Q: How can an antibody grip a site made of strands and loops, where backbone groups that need hydrogen bonds lie among greasy and aromatic side chains? The target is a DUF2642 domain-containing protein from a candidate division NC10 bacterium.

Target: MKDAVSRFVGQKVIIHLAANWAVIGTVAGVAGDTAEVRDEAGVSTFVNLDRIITIEPYRVQAGTGHYI

Starting antibody Fv: VH: EVQLVESGAEVKKPGASVKVSCKASGYTFTYHGMHWVRQAPGQRLEWMGWILPSNGVTKYSQKFQDRVTITRDTSASTAYMELSSLRSEDTAIYYCARDQFLPRRGSGLAKIIGAPYWGQGTLVTVSS VL: QSALTQPASVSGSPGQSITISCTGTSSDIGGDNSVSWFQQHPGKAPKLMLYDDSKRPSGVSSRFSGSKSGNTASLTISGLQAEDEADYYCSSYTDSDYYVFGGGTKLTVL

Predicted starting complex, target first:
């Protein structure tokens, strides 16, 4: 998982977590067992690599937005 | 626009298997989990299971775990639900439904919530 | 798999308000678990009316509102109309990553 996440540094991603949660943001870095993911407001979320189900590039498109 | 189009109605005998397909369009198929939900005539909605299309990881209802297999083909943007050892009580409409996520305030976390998009339903009739 | 508890039926007259309850446990309704409500007309797929306890999808009338207190969620329909006659289901994604539905409530508009 560490090597996989490191390939996304600088890229916007969606990460699915084991606990019904997702993280969307730019991978800022990987240190030890932790990935830093930064959103558009600059807020960082630190994700344990052992909690990650999947990681893939994220592109905003119709049908993926939030309800207003 | 998001659409989920399911395969056509099926008539099966007890002991057979059925495989229902759900073709997704209008979004990136791998971004969202897919639920399978059934409804027997006059009965409540029953959750059967869920798949994450990006890697194929599944979670099954304890009621169905011995008989249900949920799969996907990402190149076809299609999810599948297969139910084996059919009984007459498996007569139902089978729906696929795409999940949705909602960002939490003050963080990059988004919670996976209910299902705003549903297939049209597939009637499976199990009779002797 | 446990079902969330809903009344089997509710009725009201045009223009009245009605409330449908949905009761579970701290592991499915309580805490941070998000409750959704679905409307289902005969022969049709369920339609999402409320999510995250009280939020409306685009295109859903403000006559539909929701709340949650403790282990009970509520759907309120104000200004009841004939087209509101349908089955209503609550649902939640549990702490154990299972999805669960309520038993459903038949709303009759008299």
């Amino acid at each position: 998982m560490k090597d996989a996440v490191s390939r996304f540094v600088g890229q916007k991603v969606i990460i699915h977590l084991a606990a019904n949660w997702a993280v969307i943001g730019t991978v800022a870095g990987v240190a030890g067992d932790t990935a830093e993911v930064r959103d558009e407001a600059g807020v960082s979320t630190f994700v344990n690599l052992d909690r990650i189900i999947t990681i893939e590039p994220y592109r905003v498109q119709a049908g993926t937005g939030h309800y207003i | 626009e998001v659409q989920l189009v399911e395969s056509g109605a099926e008539v099966k005998k007890p002991g057979a298997s059925v495989k229902v397909s759900c073709k997704a369009s209008g979004y990136t198929f791998t971004y969202h989990g897919m639920h399978w939900v059934r409804q027997a005539p006059g009965q409540r909605l029953e959750w059967m299971g869920w798949i994450l299309p990006s890697n194929g990881v599944t979670k099954y209802s304890q009621k169905f775990q011995d008989r249900v297999t949920i799969t996907r083909d990402t190149s076809a943007s299609t999810a599948y639900m297969e139910l084996s050892s059919l009984r007459s009580e498996d007569t139902a409409i089978y729906y696929c439904a795409r999940d949705q996520f909602l960002p939490r305030r003050g963080s990059g976390l988004a919670k996976i919530i209910g299902a705003p998009y549903w297939g049209q339903g597939t009637l499976v009739t199990v009779s002797s | 798999q446990s079902a969330l508890t809903q009344p089997a039926s509710v009725s009201g007259s045009p223009g009245q308000s009605i409330t449908i309850s949905c009761t579970g446990t701290s592991s499915d309704i309580g805490g941070d678990n998000s409750v959704s409500w679905f409307q289902q007309h005969p022969g049709k797929a369920p339609k999402l009316m409320l999510y995250d306890d009280s939020k409306r999808p685009s295109g859903v009338s403000s006559r539909f509102s929701g709340s949650k207190s403790g282990n009970t969620a509520s759907l309120t329909i104000s200004g009841l109309q004939a087209e509101d006659e349908a089955d209503y289901y609550c649902s939640s994604y549990t702490d154990s990553d299972y999805y669960v539905f309520g038993g459903g409530t038949k709303l009759t508009v008299l």

A: It has to satisfy both kinds of chemistry in one shape. Every structure and binding effect here is computed, not measured. Binder residues are marked HC or LC for heavy or light chain, and unmarked residues are the target's. Numbering is sequential along each chain.

Q: In CDR-H3, HC Phe101 rests against Ile14, Ile24 and His66, and the HC Gly108 backbone hydrogen-bonds to Thr45. What are leucine in place of HC Phe101 and alanine in place of HC Gly108 likely to do to binding?

A: Likely enhance it, so both enter the working design. Leucine only grazes the ring's former partners and Ala22, while alanine keeps the Thr45 bond and pairs backbones with Ile24. That pairing may explain the gain, but neither edit is tested alone.

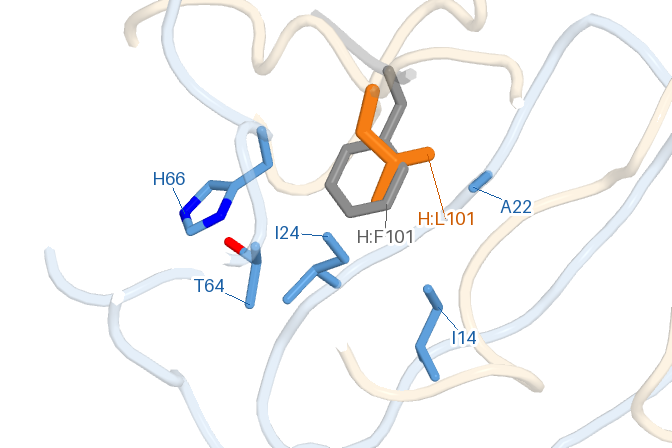
Leucine in place of HC Phe101, near Ile14, Ile24 and His66, with the old side chain gray, the new one orange and target residues blue. The close-ups each come from a single predicted structure, whose polar contacts are dashed; a bond that most other predictions lack is treated as absent in the text.

Q: In CDR-H2, HC Leu52 touches His16 and Thr54, and HC Asn55 touches Thr54. How would affinity compare with glutamate in place of HC Leu52 and tryptophan in place of HC Asn55?

A: It is predicted to be far lower, and no reliable binding pose emerges. A buried charge or excess bulk could be responsible.

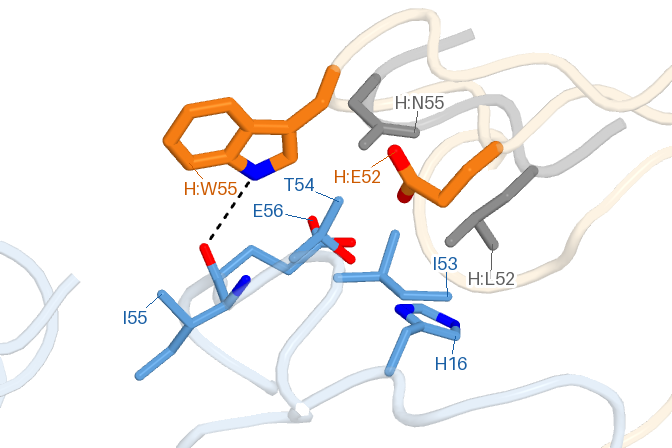
Glutamate in place of HC Leu52 and tryptophan in place of HC Asn55, near His16 and Thr54.

Q: HC Tyr117 in CDR-H3 brushes Gly65 and Ile68, and framework LC Tyr51 lies against Ile68. Is leucine in place of HC Tyr117, with glutamate in place of LC Tyr51, an upgrade?

A: No, it's a predicted sideways move, and neither is kept. Both positions lose steady target contact, suggesting that those contacts contribute little at this stage.

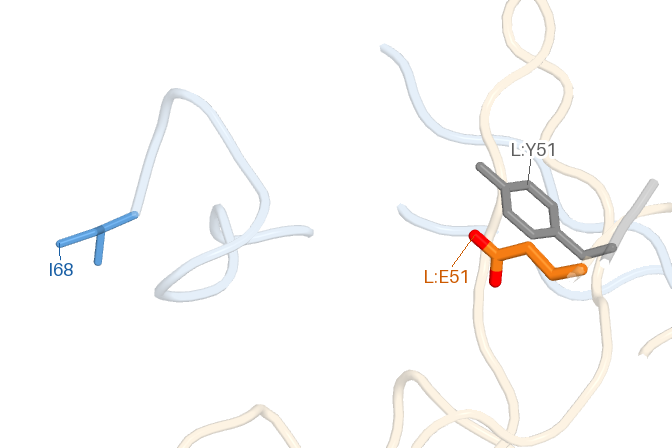
Glutamate in place of LC Tyr51, near Ile68.

Q: What's phenylalanine in place of HC Leu52, against His16 and Thr54, likely to do to binding?

A: Likely diminish it. The ring meets the same two residues, so the contacts don't explain the loss. Leucine's smaller shape may fit better.

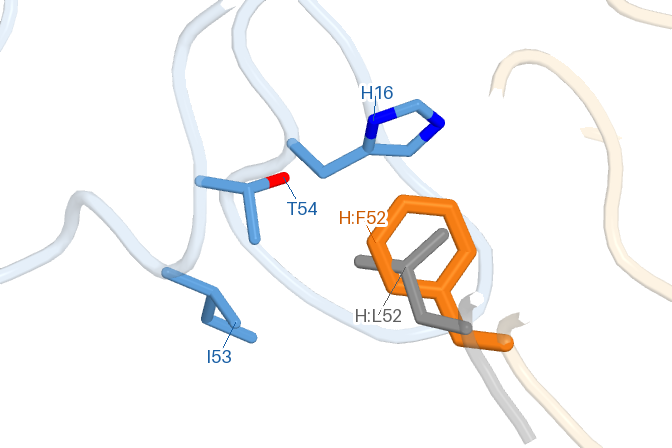
Phenylalanine in place of HC Leu52, near His16, Ile53 and Thr54.

Q: HC Thr30 in CDR-H1 hydrogen-bonds to Glu56, and HC Arg104 in CDR-H3 leans on Trp21. Imagine tyrosine in place of HC Thr30 and methionine in place of HC Arg104. How would affinity compare?

A: Lower, by prediction. Methionine still meets Trp21, but tyrosine bonds to Arg59 instead. HC Ser54 and HC Asn55 take up Glu56, while the bonds from HC Tyr31 to His16 and HC Ser54 to Thr54 disappear. That rearrangement may be costly, though either edit could be responsible.

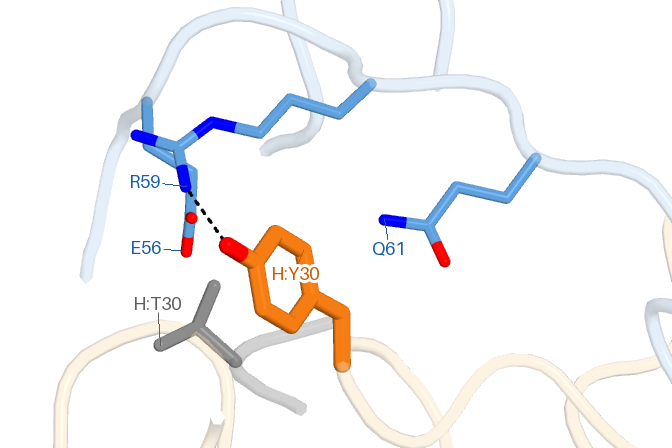
Tyrosine in place of HC Thr30, near Glu56, Arg59 and Gln61.

Q: HC Asp99 in CDR-H3 only skims Ala19. Is alanine in place of HC Asp99 an upgrade?

A: No, it's a large predicted downgrade, with no dependable pose. So faint a contact doesn't explain that; perhaps the aspartate supports the loop's shape.

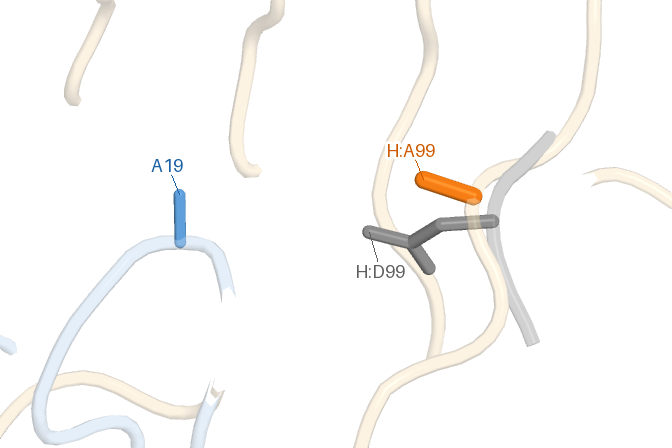
Alanine in place of HC Asp99, laid onto the earlier design's pose near Ala19.

Q: HC Ile112 in CDR-H3 nestles against Ala19, Asn20 and Trp21 and pairs backbones with Asn20. What's glutamine in place of HC Ile112 likely to do, together with isoleucine in place of HC Thr30, the partner of Glu56?

A: Likely diminish binding greatly, leaving the pose uncertain. One edit puts a polar amide at a packing position and the other removes a hydrogen-bonding hydroxyl. Either could hurt.

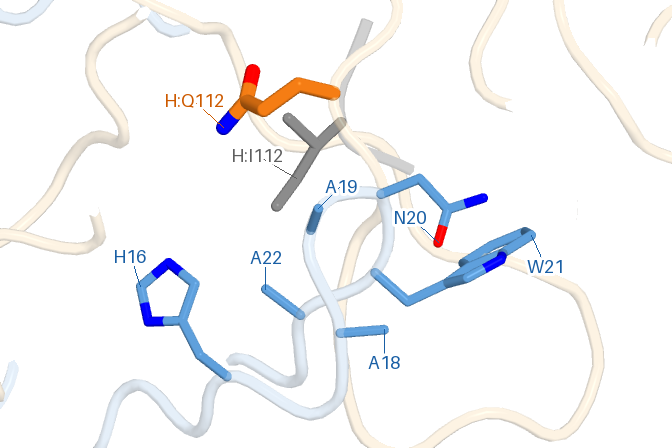
Glutamine in place of HC Ile112, laid onto the earlier design's pose near Ala19, Asn20 and Trp21.

Q: HC Ala108 bonds through its backbone to Ile24 and Thr45. How would affinity compare with valine in place of HC Ala108?

A: It is modelled as roughly unchanged, so alanine stays. Valine keeps the Ile24 pairing and touches Val23, Ile24, Val37, Arg38, Asp39 and Thr45, but loses the Thr45 bond. The added packing apparently brings no net benefit.

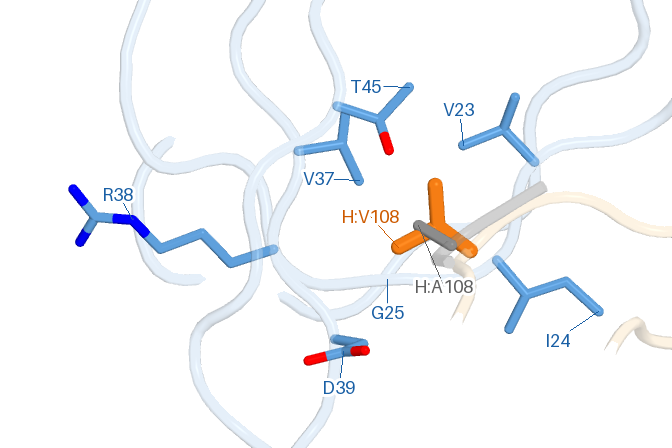
Valine in place of HC Ala108, near Val23, Ile24, Val37 and Thr45.

Q: HC Pro116 in CDR-H3 has no lasting contact with the target. Is alanine in place of HC Pro116 an upgrade?

A: Yes, it's a predicted upgrade, and it joins the working design. Alanine just reaches Ile68, and HC Ile112 gains contact with Ala22. Proline's ring restricts the backbone, so removing it may let the loop settle better.

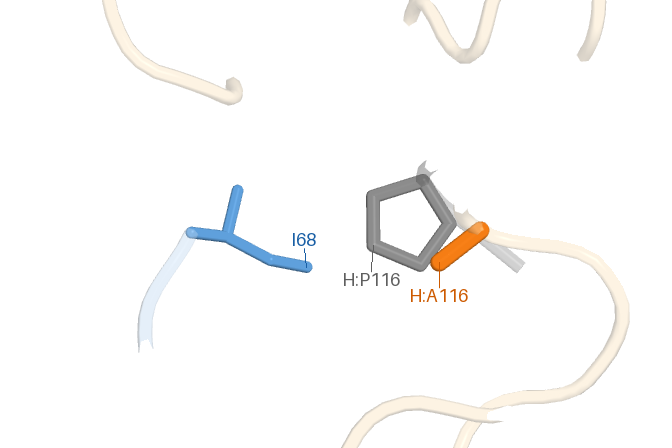
Alanine in place of HC Pro116, near Ile68.

Q: HC Leu109 in CDR-H3 sits against Trp21. What's isoleucine in place of HC Leu109 likely to do to binding?

A: Likely diminish it sharply, with no trustworthy pose to inspect. Isoleucine is the same size but branches nearer the backbone, which might disturb the backbone pairing on either side.

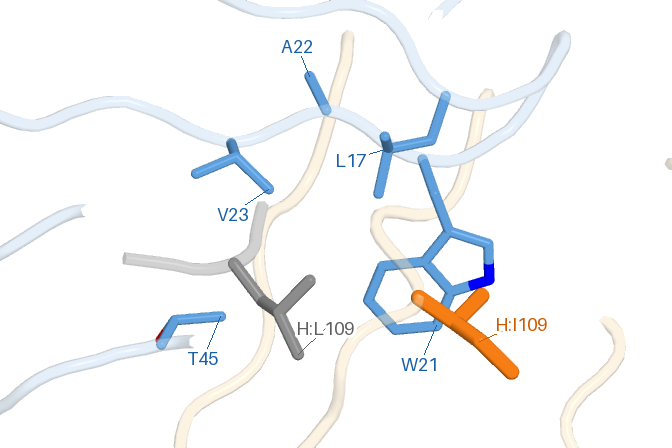
Isoleucine in place of HC Leu109, laid onto the earlier design's pose near Trp21, Val23 and Thr45.

Q: HC Gln100 in CDR-H3 bonds to the His66 backbone and touches Tyr67 and Ile68. Imagine methionine in place of HC Gln100. How would affinity compare?

A: It is predicted to be higher, and the edit is carried forward. Methionine lies against Tyr67. Ile68 leaves LC Tyr51, meets HC His32, and bonds through its backbone to HC Arg98 and the HC Leu101 backbone. The flexible, nonpolar side chain seems to let the target's tail find a better seat.

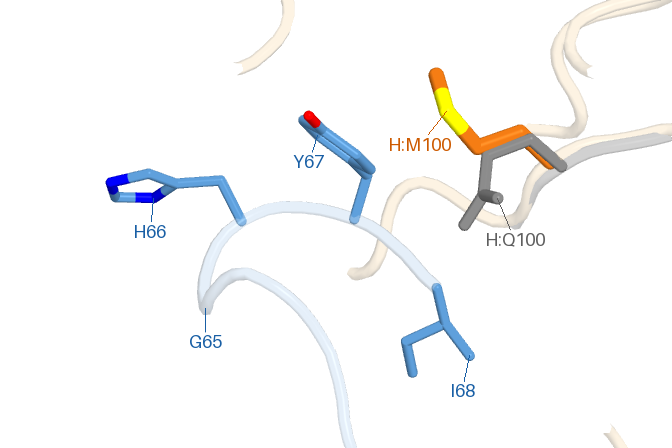
Methionine in place of HC Gln100, near His66, Tyr67 and Ile68.

Q: HC Pro103 in CDR-H3 lightly brushes His66, Tyr67 and Ile68. Is arginine in place of HC Pro103 an upgrade?

A: No, it's a steep computed downgrade. Arginine hydrogen-bonds with all three and reaches Ile24, but the pose shifts. Ile68 loses HC His32 and HC Arg98, and Gln61 loses HC Tyr31. The new bonds probably come at the expense of a better overall fit.

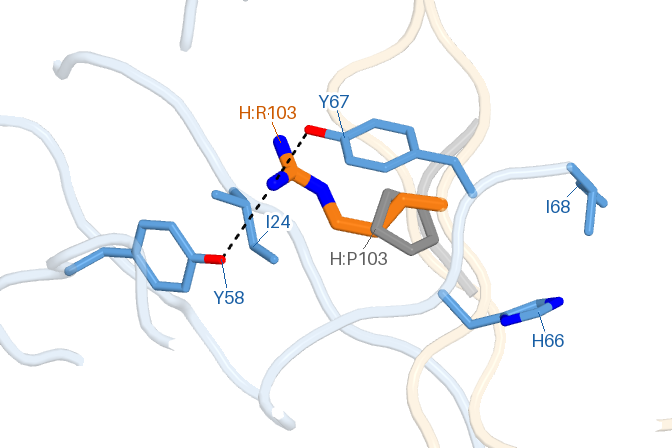
Arginine in place of HC Pro103, near Ile24, His66, Tyr67 and Ile68.

Q: HC Ile112 now contacts the stretch from Ala19 to Ala22. What's phenylalanine in place of HC Ile112 likely to do to binding?

A: Likely diminish it. Phenylalanine holds on to Asn20 and reaches His16, but gives up Ala19, Trp21 and Ala22. Other contacts go too, including HC Met100 with Tyr67. A flat ring seems to suit this turn less well.

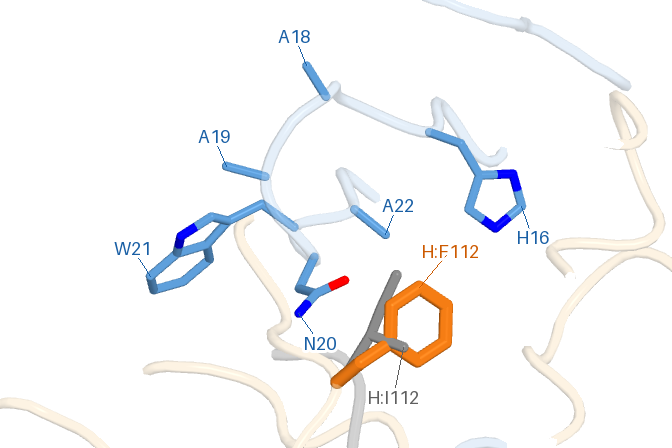
Phenylalanine in place of HC Ile112, near His16, Asn20 and Trp21.

Q: HC Tyr31 in CDR-H1 lies among Ile14, Glu56, Tyr58 and Gln61 and bonds to the backbones of Pro57 and Arg59. Is phenylalanine in place of HC Tyr31 an upgrade?

A: No, it's a predicted downgrade. Most of the packing survives, but both bonds and the Gln61 contact vanish. Only the hydroxyl is removed, so its bonding probably matters.

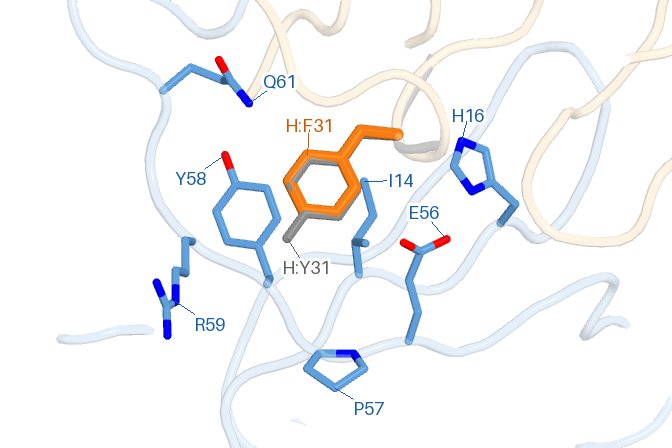
Phenylalanine in place of HC Tyr31, near Ile14, Pro57, Tyr58 and Arg59.

Q: Return to the CDR-H2 pair covering His16 and Thr54. How would affinity compare with threonine in place of HC Leu52 and glutamate in place of HC Asn55?

A: It is expected to be far lower. Threonine retains only His16, and glutamate touches Thr54. HC Val57 gains Ile53, but HC Ser54 loses Thr54, and Ile68 loses HC His32 and HC Arg98. Reduced packing or an acid near Glu56 could be the cause.

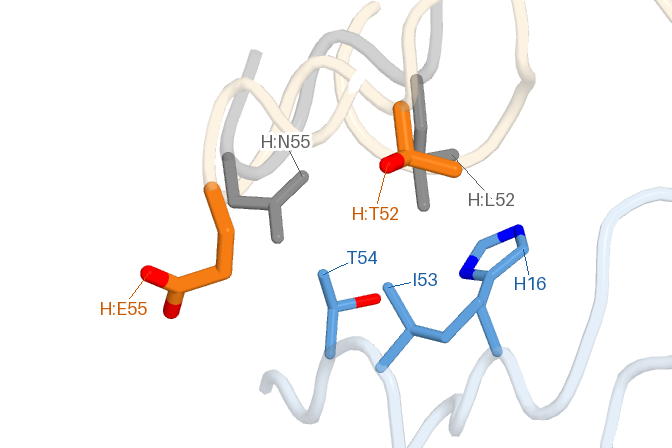
Threonine in place of HC Leu52 and glutamate in place of HC Asn55, near His16, Ile53 and Thr54.

Q: Which design comes out best?

A: The one carrying HC Met100, HC Leu101, HC Ala108 and HC Ala116, all in CDR-H3. It is predicted to bind far better than the start, with moderate confidence in its interface.

Final design: VH: EVQLVESGAEVKKPGASVKVSCKASGYTFTYHGMHWVRQAPGQRLEWMGWILPSNGVTKYSQKFQDRVTITRDTSASTAYMELSSLRSEDTAIYYCARDMLLPRRGSALAKIIGAAYWGQGTLVTVSS VL: QSALTQPASVSGSPGQSITISCTGTSSDIGGDNSVSWFQQHPGKAPKLMLYDDSKRPSGVSSRFSGSKSGNTASLTISGLQAEDEADYYCSSYTDSDYYVFGGGTKLTVL

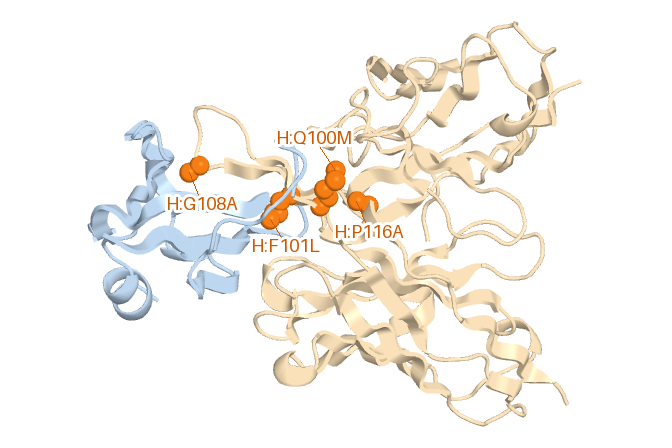
The final complex, with the target pale blue, the binder pale orange and side chains that differ from the start as orange spheres.

Q: What does this target want from a binder?

A: The predictions favor a CDR-H3 that pairs backbones with Ile24, Ala22 and Asn20 through HC Ala108, HC Ala110 and HC Ile112. They prefer particular aliphatic shapes: HC Leu109 and HC Ile112 around Trp21, and HC Leu52 against His16 and Thr54. HC Tyr31 does better with its hydroxyl, and the target's tail suits HC Met100 and HC Ala116, with HC Leu101 supplying a backbone bond.

They favor keeping HC Asp99 and HC Pro103 despite their slight contacts. They disfavor phenylalanine at HC positions 52 and 112, isoleucine at HC position 109, and the paired edits that bring glutamate into CDR-H2 or replace HC Thr30. Extra contacts alone do not ensure better predicted binding.